The target was the General secretion pathway GspH domain-containing protein from Desulfohalobium retbaense, possibly a single domain of it.

Target sequence: MISSQGAELRSAVRSTRSHLMQARLEALKRYSTITFSLSQNGYNATNSDGNVLLFSKKFPRGVSAVVSSENEEFNFTPLGVVKNKNGRAKSFVFDVKNNKNDSVRMRISAAGNIKVMD

Starting nanobody, numbered sequentially along the chain: QVQLVESGGGLVQTGGSLRLSCAASGRTDDIQNMGWFRQAPGKEREFVSSIQWIVGKTFYANSVKGRFTISRDNAKNTVYLQMNSLKAEDTAVYYCAAGTRPVVKGRPESYYDYWGQGTQVTVSS

Predicted structure:
């Protein structure tokens, strides 16, 4: 068995990508802003007024996100533009890592495209 | 299934500070939020502050914004309330609360499944 921690990392990245895509789709389909909040320990997504939770997910043990502060927030808007908390269109980049220093970088462009960077 | 134990209450003069702690034990894996409520004599219990457990997002009642700070230590299953610039109106029994549904905005008591016994905070003028 090689890289079981690597397999958990890749699985967590696939799940995170799927949840990011879900949040983007909900913003478009419901014409409402969806706020994605990311921390070292996991992430959630809520509507713009914070009354409806779409999901709340914890990373598996040994997997974490690299964030510049306690948490980072970004908004999937109804028109497809991704904005920071100050309302400015912005791309977001973060790493998801395991205890072996394997990491996978994810990028969400200001246009809403979500990529896993190999 | 979850037990909550508050500490740090006491008597303090107006303008002073106190730090409350609340340690959770038992089946804590499903906790999604923790928070603080307070009840003054003859009044209904009111929301003070809460924190989403996984992402750390915080919420405050308007009456305490800028004076109180909620924080957490996930490893110790403990939430803290730093209370600064205390006023006589802050006198109350402070209750720690935890729930298995994430509180996404200062939500009513029905979103909290577990409650502590309370700790008295008295602010004398």
């Amino acid at each position: 068995m090689i890289s079981s921690q690597g397999a958990e990392l890749r699985s967590a990245v696939r799940s995170t990508r799927s949840h990011l895509m879900q949040a983007r789709l909900e913003a478009l389909k419901r014409y409402s802003t969806i706020t994605f909040s990311l921390s070292q320990n996991g992430y959630n997504a809520t509507n713009s007024d914070g009354n409806v939770l779409l999901f709340s997910k914890k990373f598996p043990r040994g997997v974490s996100a690299v964030v510049s502060s306690e948490n980072e927030e970004f908004n999937f808007t109804p028109l497809g533009v991704v904005k920071n908390k100050n309302g400015r269109a912005k791309s977001f980049v973060f790493d998801v890592k395991n205890n072996k220093n394997d990491s996978v970088r994810m990028r969400i462009s200001a246009a809403g495209n979500i990529k896993v960077m190999d | 299934q979850v037990q909550l134990v508050e500490s740090g209450g006491g008597l303090v003069q107006t303008g002073g500070s106190l730090r409350l702690s609340c340690a959770a034990s038992g089946r804590t894996d499903d906790i999604q939020n923790m928070g603080w409520f307070r009840q003054a004599p003859g009044k209904e219990r009111e929301f003070v502050s809460s924190i989403q457990w996984i992402v750390g997002k915080t919420f405050y009642a308007n009456s305490v914004k800028g004076r109180f700070t909620i924080s957490r230590d996930n490893a110790k299953n403990t939430v803290y309330l730093q209370m600064n610039s205390l006023k006589a109106e802050d006198t109350a029994v402070y209750y720690c609360a935890a729930g298995t549904r994430p509180v996404v905005k200062g939500r009513p008591e029905s979103y909290y499944d577990y409650w502590g016994q309370g700790t008295q905070v008295t602010v004398s003028s």

All structures and binding outcomes here were predicted by computation, and none was measured in an experiment.

## Trial 1: Positions 102 and 105

P102K+K105Y altered the binder's CDR3, where Pro102 rested against target Leu53 and Lys105 grazed target Asn51. The variant came out behind the starting design in the prediction and was dropped. It could not be placed reliably on the target. Losing a rigid, nonpolar proline may have mattered, but either substitution could have been responsible.

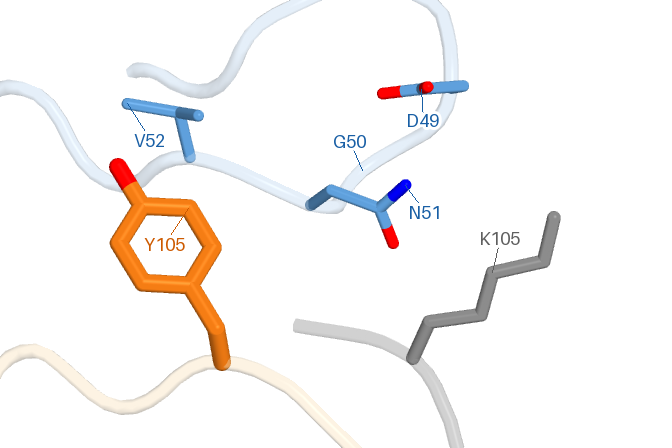
K105Y near target Asp49, Gly50, Asn51 and Val52, with the variant laid onto the earlier pose (old side chain gray, new orange, target blue). These views use one predicted model apiece and draw its polar contacts as dashes; a bond that most other predictions lack is treated as absent in the text.

## Trial 2: Positions 105 and 111

K105Y+Y111D paired the same replacement of Lys105 with one at CDR3 Tyr111, which had no lasting target contact. The calculation favored this pair, and it became the working design. Tyr105 lay against target Asn51 and hydrogen-bonded to it, binder Val104 gained contact with target Val52, and Asp111 made no stable contact. A ring with a hydroxyl plausibly suited the flat, polar amide of Asn51. Tyrosine's success here cast suspicion on P102K in trial 1.

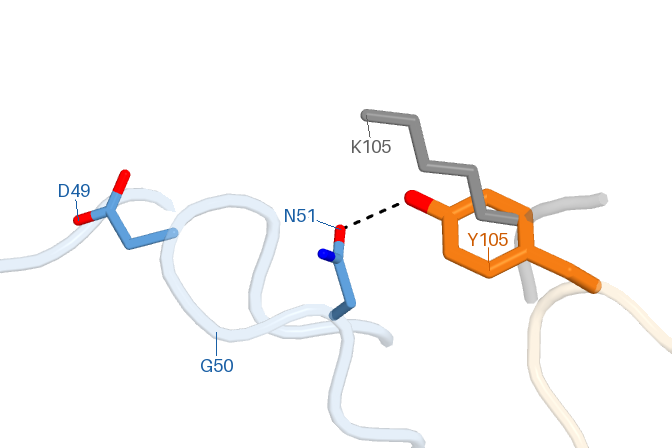
K105Y with target Asp49, Gly50 and Asn51.

## Trial 3: Positions 32 and 104

Q32L+V104A replaced CDR1 Gln32, which hydrogen-bonded to target Ser56, and CDR3 Val104, which lay against target Asn51, Val52 and Leu53. By the model, binding became more likely, and both were kept.

Leu32 made a nonpolar contact with Leu53, while Ala104 sat against target Thr46 and Asn51. Binder Pro102 and Ala104 formed main-chain hydrogen bonds with the backbones of Leu53 and Asn51, respectively, and the Tyr105 backbone also bonded to Asn51. Binder Ile54 lost contact with target Lys57. The smaller alanine may have let CDR3 pair with the target strand, though its share could not be separated from the leucine's.

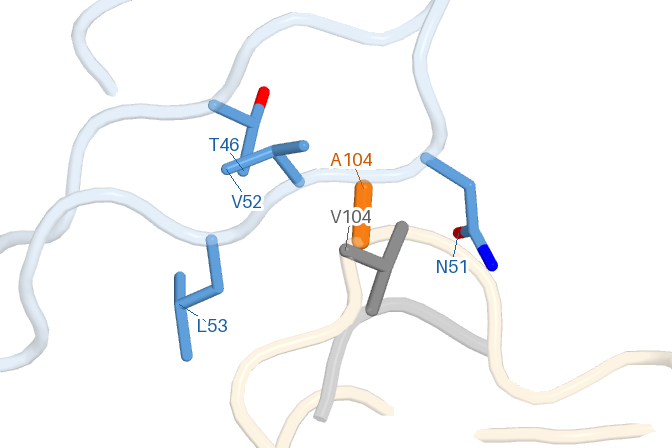
V104A with target Thr46, Asn51, Val52 and Leu53.

## Trial 4: Positions 55 and 102

V55Q+P102G changed CDR2 Val55, which nestled against target Ser37, Tyr43 and Asn44 and made a backbone hydrogen bond to Asn71, along with Pro102, the partner of target Leu53. The calculation strongly disfavored the pair, and it was discarded. No dependable binding position emerged. Glutamine may have been too long and polar, or glycine may have loosened CDR3.

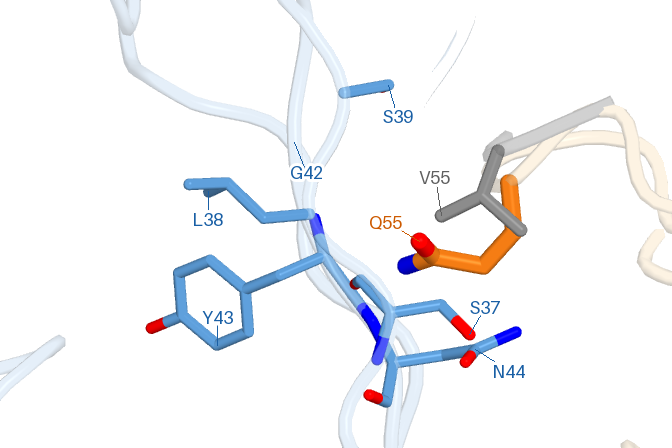
V55Q near target Ser37, Leu38, Ser39, Gly42, Tyr43 and Asn44, with the variant laid onto the earlier pose.

## Trial 5: Positions 54 and 108

I54V+P108S shortened CDR2 Ile54, which touched target Gly42 and Lys58, and replaced CDR3 Pro108, which had no regular partner. This variant came out ahead in the prediction and became the working design. Val54 kept both contacts and added a backbone hydrogen bond to target Ser39, while Ser108 did not engage the target. A closer CDR2 fit or a more relaxed CDR3 could have explained the gain.

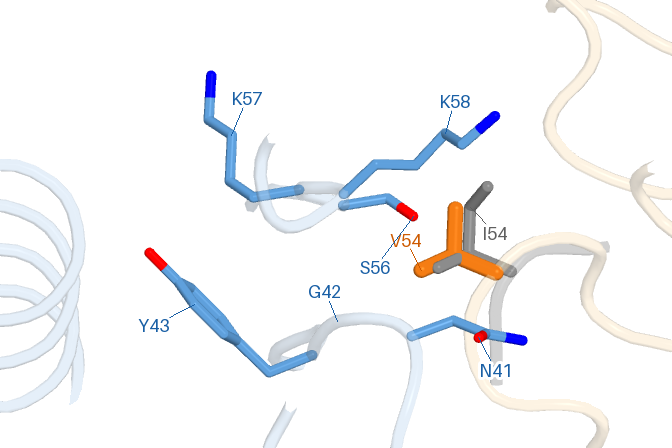
I54V with target Asn41, Gly42, Tyr43, Ser56, Lys57 and Lys58.

## Trial 6: Positions 32 and 111

In L32F+D111L, the outgoing Leu32 rested on target Leu53 and Asp111 only brushed target Asn51. The variant was far less likely to bind, by the model, and was set aside. Phe32 reached both Leu53 and target Ser56, and Leu111 found no partner. Binder Ala104 lost one hydrogen bond to Asn51 and Tyr105 no longer lay against it, suggesting that one or both substitutions disturbed CDR3.

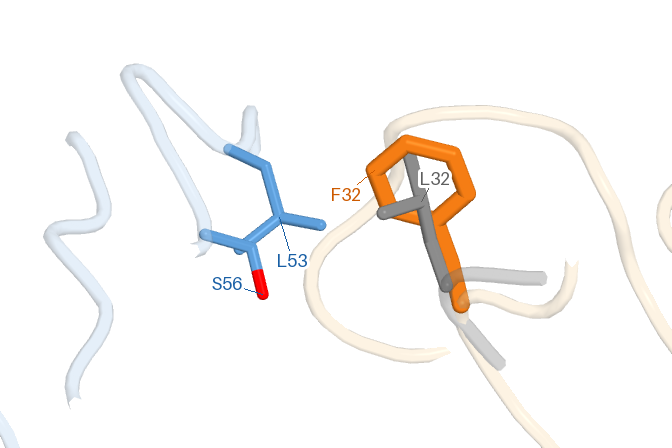
L32F with target Leu53 and Ser56.

## Trial 7: Position 54

V54I alone restored isoleucine where Val54 touched target Gly42 and Lys58 and bonded through its backbone to Ser39. The prediction was about level, so valine stayed. Ile54 made the same contacts, and binder Tyr105 gained a hydrogen bond to the backbone of target Ser48. Either branched residue apparently fitted, so the gain in trial 5 may have owed more to P108S.

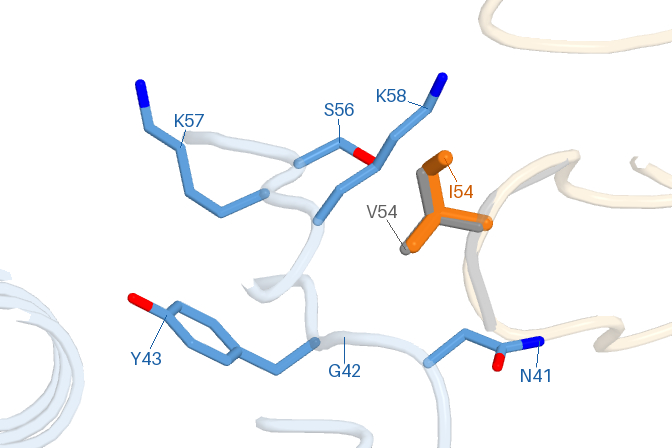
V54I with target Asn41, Gly42, Tyr43, Ser56, Lys57 and Lys58.

## Trial 8: Positions 56 and 111

G56T+D111N replaced two lightly engaged residues: CDR2 Gly56 beside target Glu70 and Asn71, and Asp111 beside target Asn51. The pair fell far behind in the prediction and was rejected. Its placement on the target was uncertain. Glycine permits backbone angles that threonine resists, so CDR2 may have been strained, though losing the charge at 111 could also have mattered.

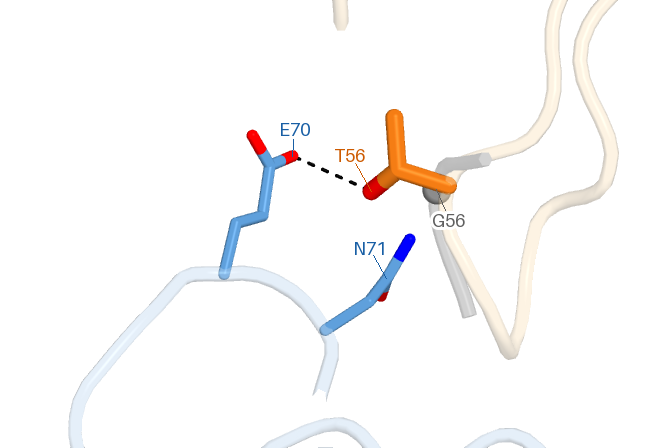
G56T with target Glu70 and Asn71.

## Trial 9: Position 106

G106A added a methyl group at CDR3 Gly106, which had no persistent target contact. The calculation favored it, and it joined the working design. Ala106 made no lasting contact either. Binder Val55 showed its backbone hydrogen bond to target Asn71 again, while Ala104 lost one bond to target Asn51 and Tyr105 stopped lying against it. These shifts did not explain the gain, but alanine may have stiffened the loop usefully.

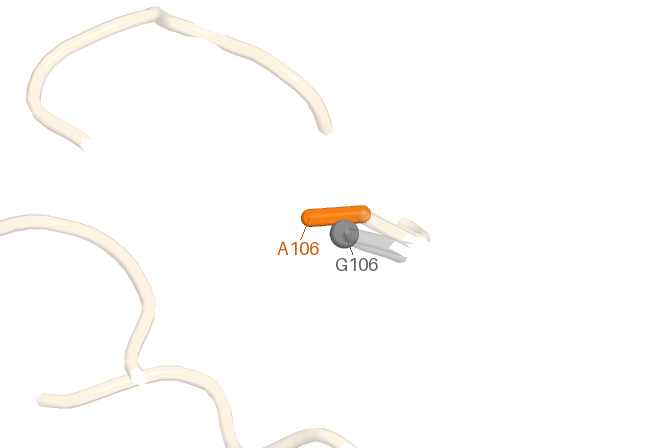
G106A, with no target residue close enough to be drawn.

## Trial 10: Positions 29 and 102

D29Y+P102V changed CDR1 Asp29, which grazed target Lys58, and Pro102, which touched target Leu53 and paired with its backbone. Binding became far less likely by the model, and neither was kept. The complex had no trustworthy arrangement, as with lysine or glycine at 102. This suggested that the proline ring shaped CDR3, although it was never replaced alone.

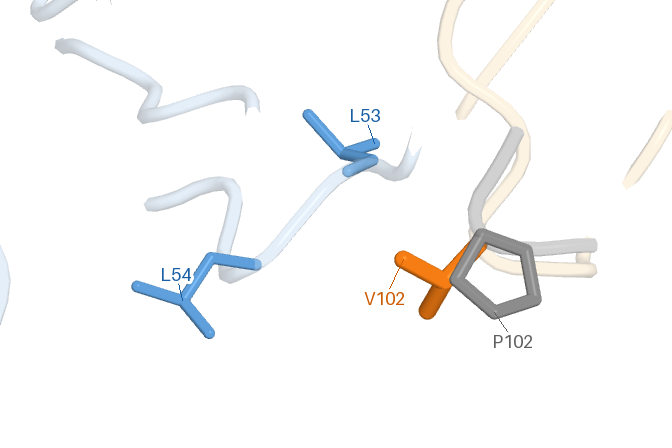
P102V with target Leu53 and Leu54.

## Trial 11: Positions 32 and 57

L32F+K57R enlarged Leu32, which met target Leu53, and CDR2 Lys57, which lay along target Glu73 in a salt bridge. The calculation disfavored the variant by a wide margin, so it was dropped. Arg57 kept the salt bridge but not the close packing. Phe32 again reached Leu53 and target Ser56, and binder Ala104 gained contact with Leu53. Phenylalanine's presence in another large setback hinted that it was too bulky.

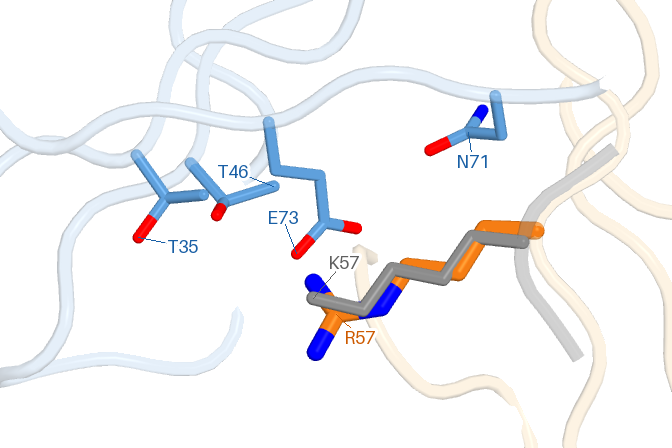
K57R with target Thr35, Thr46, Asn71 and Glu73.

## Trial 12: Positions 52 and 105

Q52D+Y105S replaced CDR2 Gln52, hydrogen-bonded to target Asn44, and Tyr105, whose backbone bonded to target Asn51. The prediction put this pair far behind, and the working design stood. Asp52 scarcely reached Asn44, and Ser105 lost contact. Binder Asp29 and Ile31 gained backbone bonds to target Lys58, and Asp29 formed a salt bridge with target Arg61. However, binder Leu32 left target Leu53 and Pro102 lost its backbone bond there. The shorter side chains seemed to let the binder shift away from that strand.

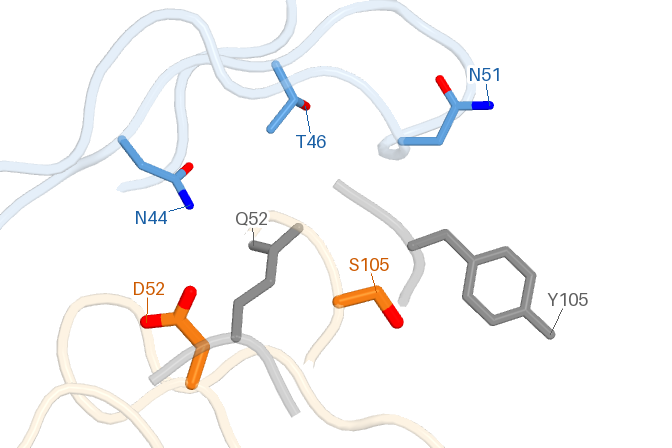
Q52D+Y105S with target Asn44, Thr46 and Asn51.

## Trial 13: Positions 104 and 105

A104V+Y105Q changed Ala104, which sat against target Thr46 and Asn51, and Tyr105. Both bonded to Asn51 through their backbones. By the model, the variant was much less likely to bind, and it was not retained. Yet those contacts survived, and Val104 added target Val52 and another bond to Asn51. The contacts did not explain the decline.

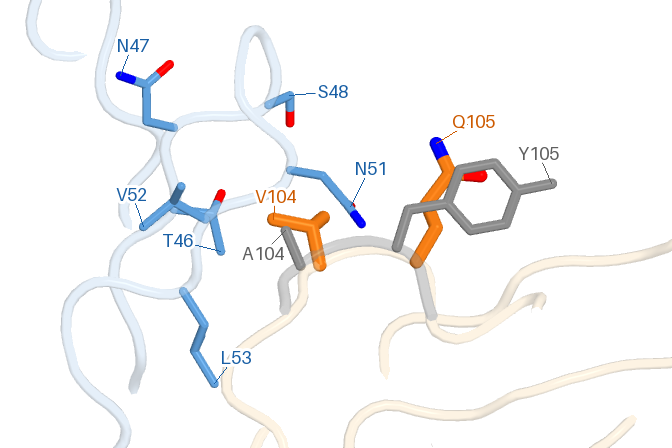
A104V+Y105Q with target Thr46, Asn47, Ser48, Asn51, Val52 and Leu53.

## Trial 14: Positions 54 and 103

V54D+V103T put polar residues in place of Val54, which contacted target Ser39, Gly42 and Lys58, and CDR3 Val103, which skimmed target Asn51 and Leu53. The pair came out behind in the prediction and was discarded. Thr103 remained peripheral, but Asp54 switched to hydrogen bonds with target Asn44 and Ser56. Binder Asn74 lost its bond to target Asn41, and Lys57 fitted less closely against target Glu73. Aspartate's need for polar partners may have pulled CDR2 out of place.

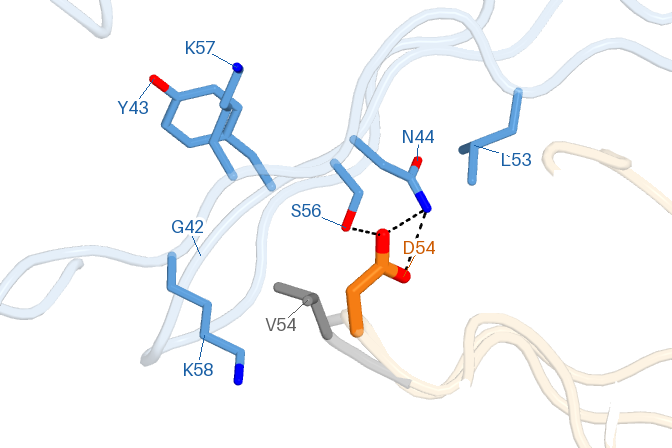
V54D with target Gly42, Tyr43, Asn44, Leu53, Ser56, Lys57 and Lys58.

## Trial 15: Positions 56 and 105

G56Y+Y105R replaced Gly56, at the fringe of target Glu70 and Asn71, and Tyr105, backbone-bonded to target Asn51. It was heavily disfavored by the calculation and left out. Tyr56 touched Glu70 and bonded through its backbone to Asn71, while Arg105 hydrogen-bonded to Asn51 and the backbone of target Asp49. As in trial 12, CDR1 gained bonds to target Lys58 while Leu32 left target Leu53. Binder Val55 also lost its Asn71 bond, so the new contacts apparently came at the expense of the existing fit.

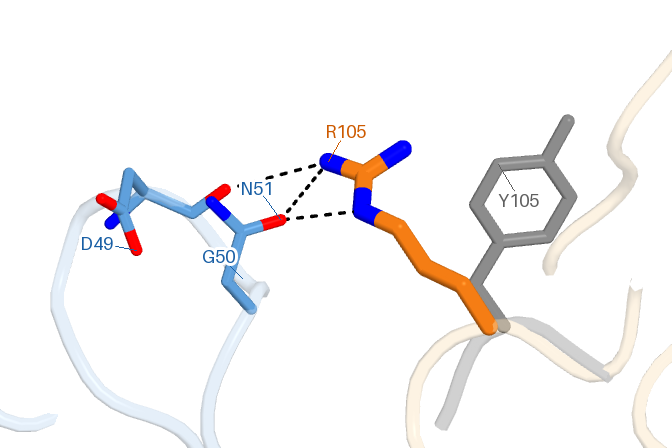
Y105R near target Asp49, Gly50 and Asn51, with the old binder laid onto the new pose.

## Trial 16: Positions 56 and 104

G56D+A104M changed Gly56, again beside target Glu70 and Asn71, and Ala104, which touched target Thr46 and paired with the Asn51 backbone. The variant trailed far behind in the prediction and was dropped. Asp56 held no contact, and binder Lys57 loosened against target Glu73. Met104 still touched Thr46 and Asn51 but lost the backbone bond. Methionine may have held the chains apart, or Glu70 may have repelled the aspartate.

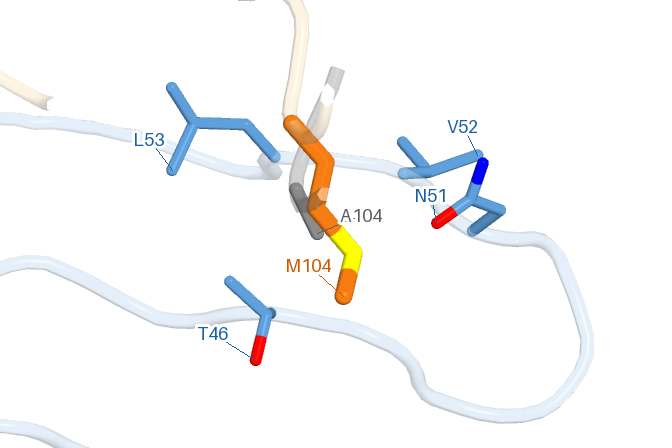
A104M with target Thr46, Asn51, Val52 and Leu53.

## The final design

The best design was the one from trial 9, carrying Q32L+I54V+V104A+K105Y+G106A+P108S+Y111D. It came out far ahead of the start in the prediction, with a confidently modelled interface.

Final sequence: QVQLVESGGGLVQTGGSLRLSCAASGRTDDILNMGWFRQAPGKEREFVSSIQWVVGKTFYANSVKGRFTISRDNAKNTVYLQMNSLKAEDTAVYYCAAGTRPVAYARSESDYDYWGQGTQVTVSS

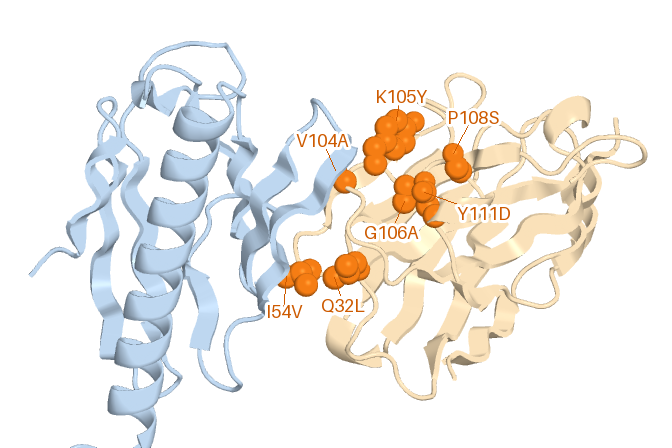
The whole final complex, with the target pale blue, the binder pale orange and side chains that differ from the start as orange spheres.

The predictions favored a CDR3 paired with the target backbone at Asn51 and Leu53, using rigid Pro102, small Ala104 and aromatic Tyr105, with a medium-sized nonpolar Leu32 also against Leu53. Away from the contacts, they favored alanine over glycine at 106.

In CDR2, they favored valine or isoleucine at 54 against target Gly42 and Lys58, compact Val55 against target Ser37, Tyr43 and Asn44, and Gln52 reaching Asn44. Binder Lys57 and framework Arg72 supplied positive charges for target Glu73 and Glu70, and framework Asn74 hydrogen-bonded to target Asn41, although the framework positions were never varied.

The predictions disfavored variants that replaced Pro102 or Gly56, enlarged Leu32 or Ala104, put aspartate at 52 or 54, or gave up Tyr105 or Asp111. All of these came in paired substitutions, so the individual blame remained an inference.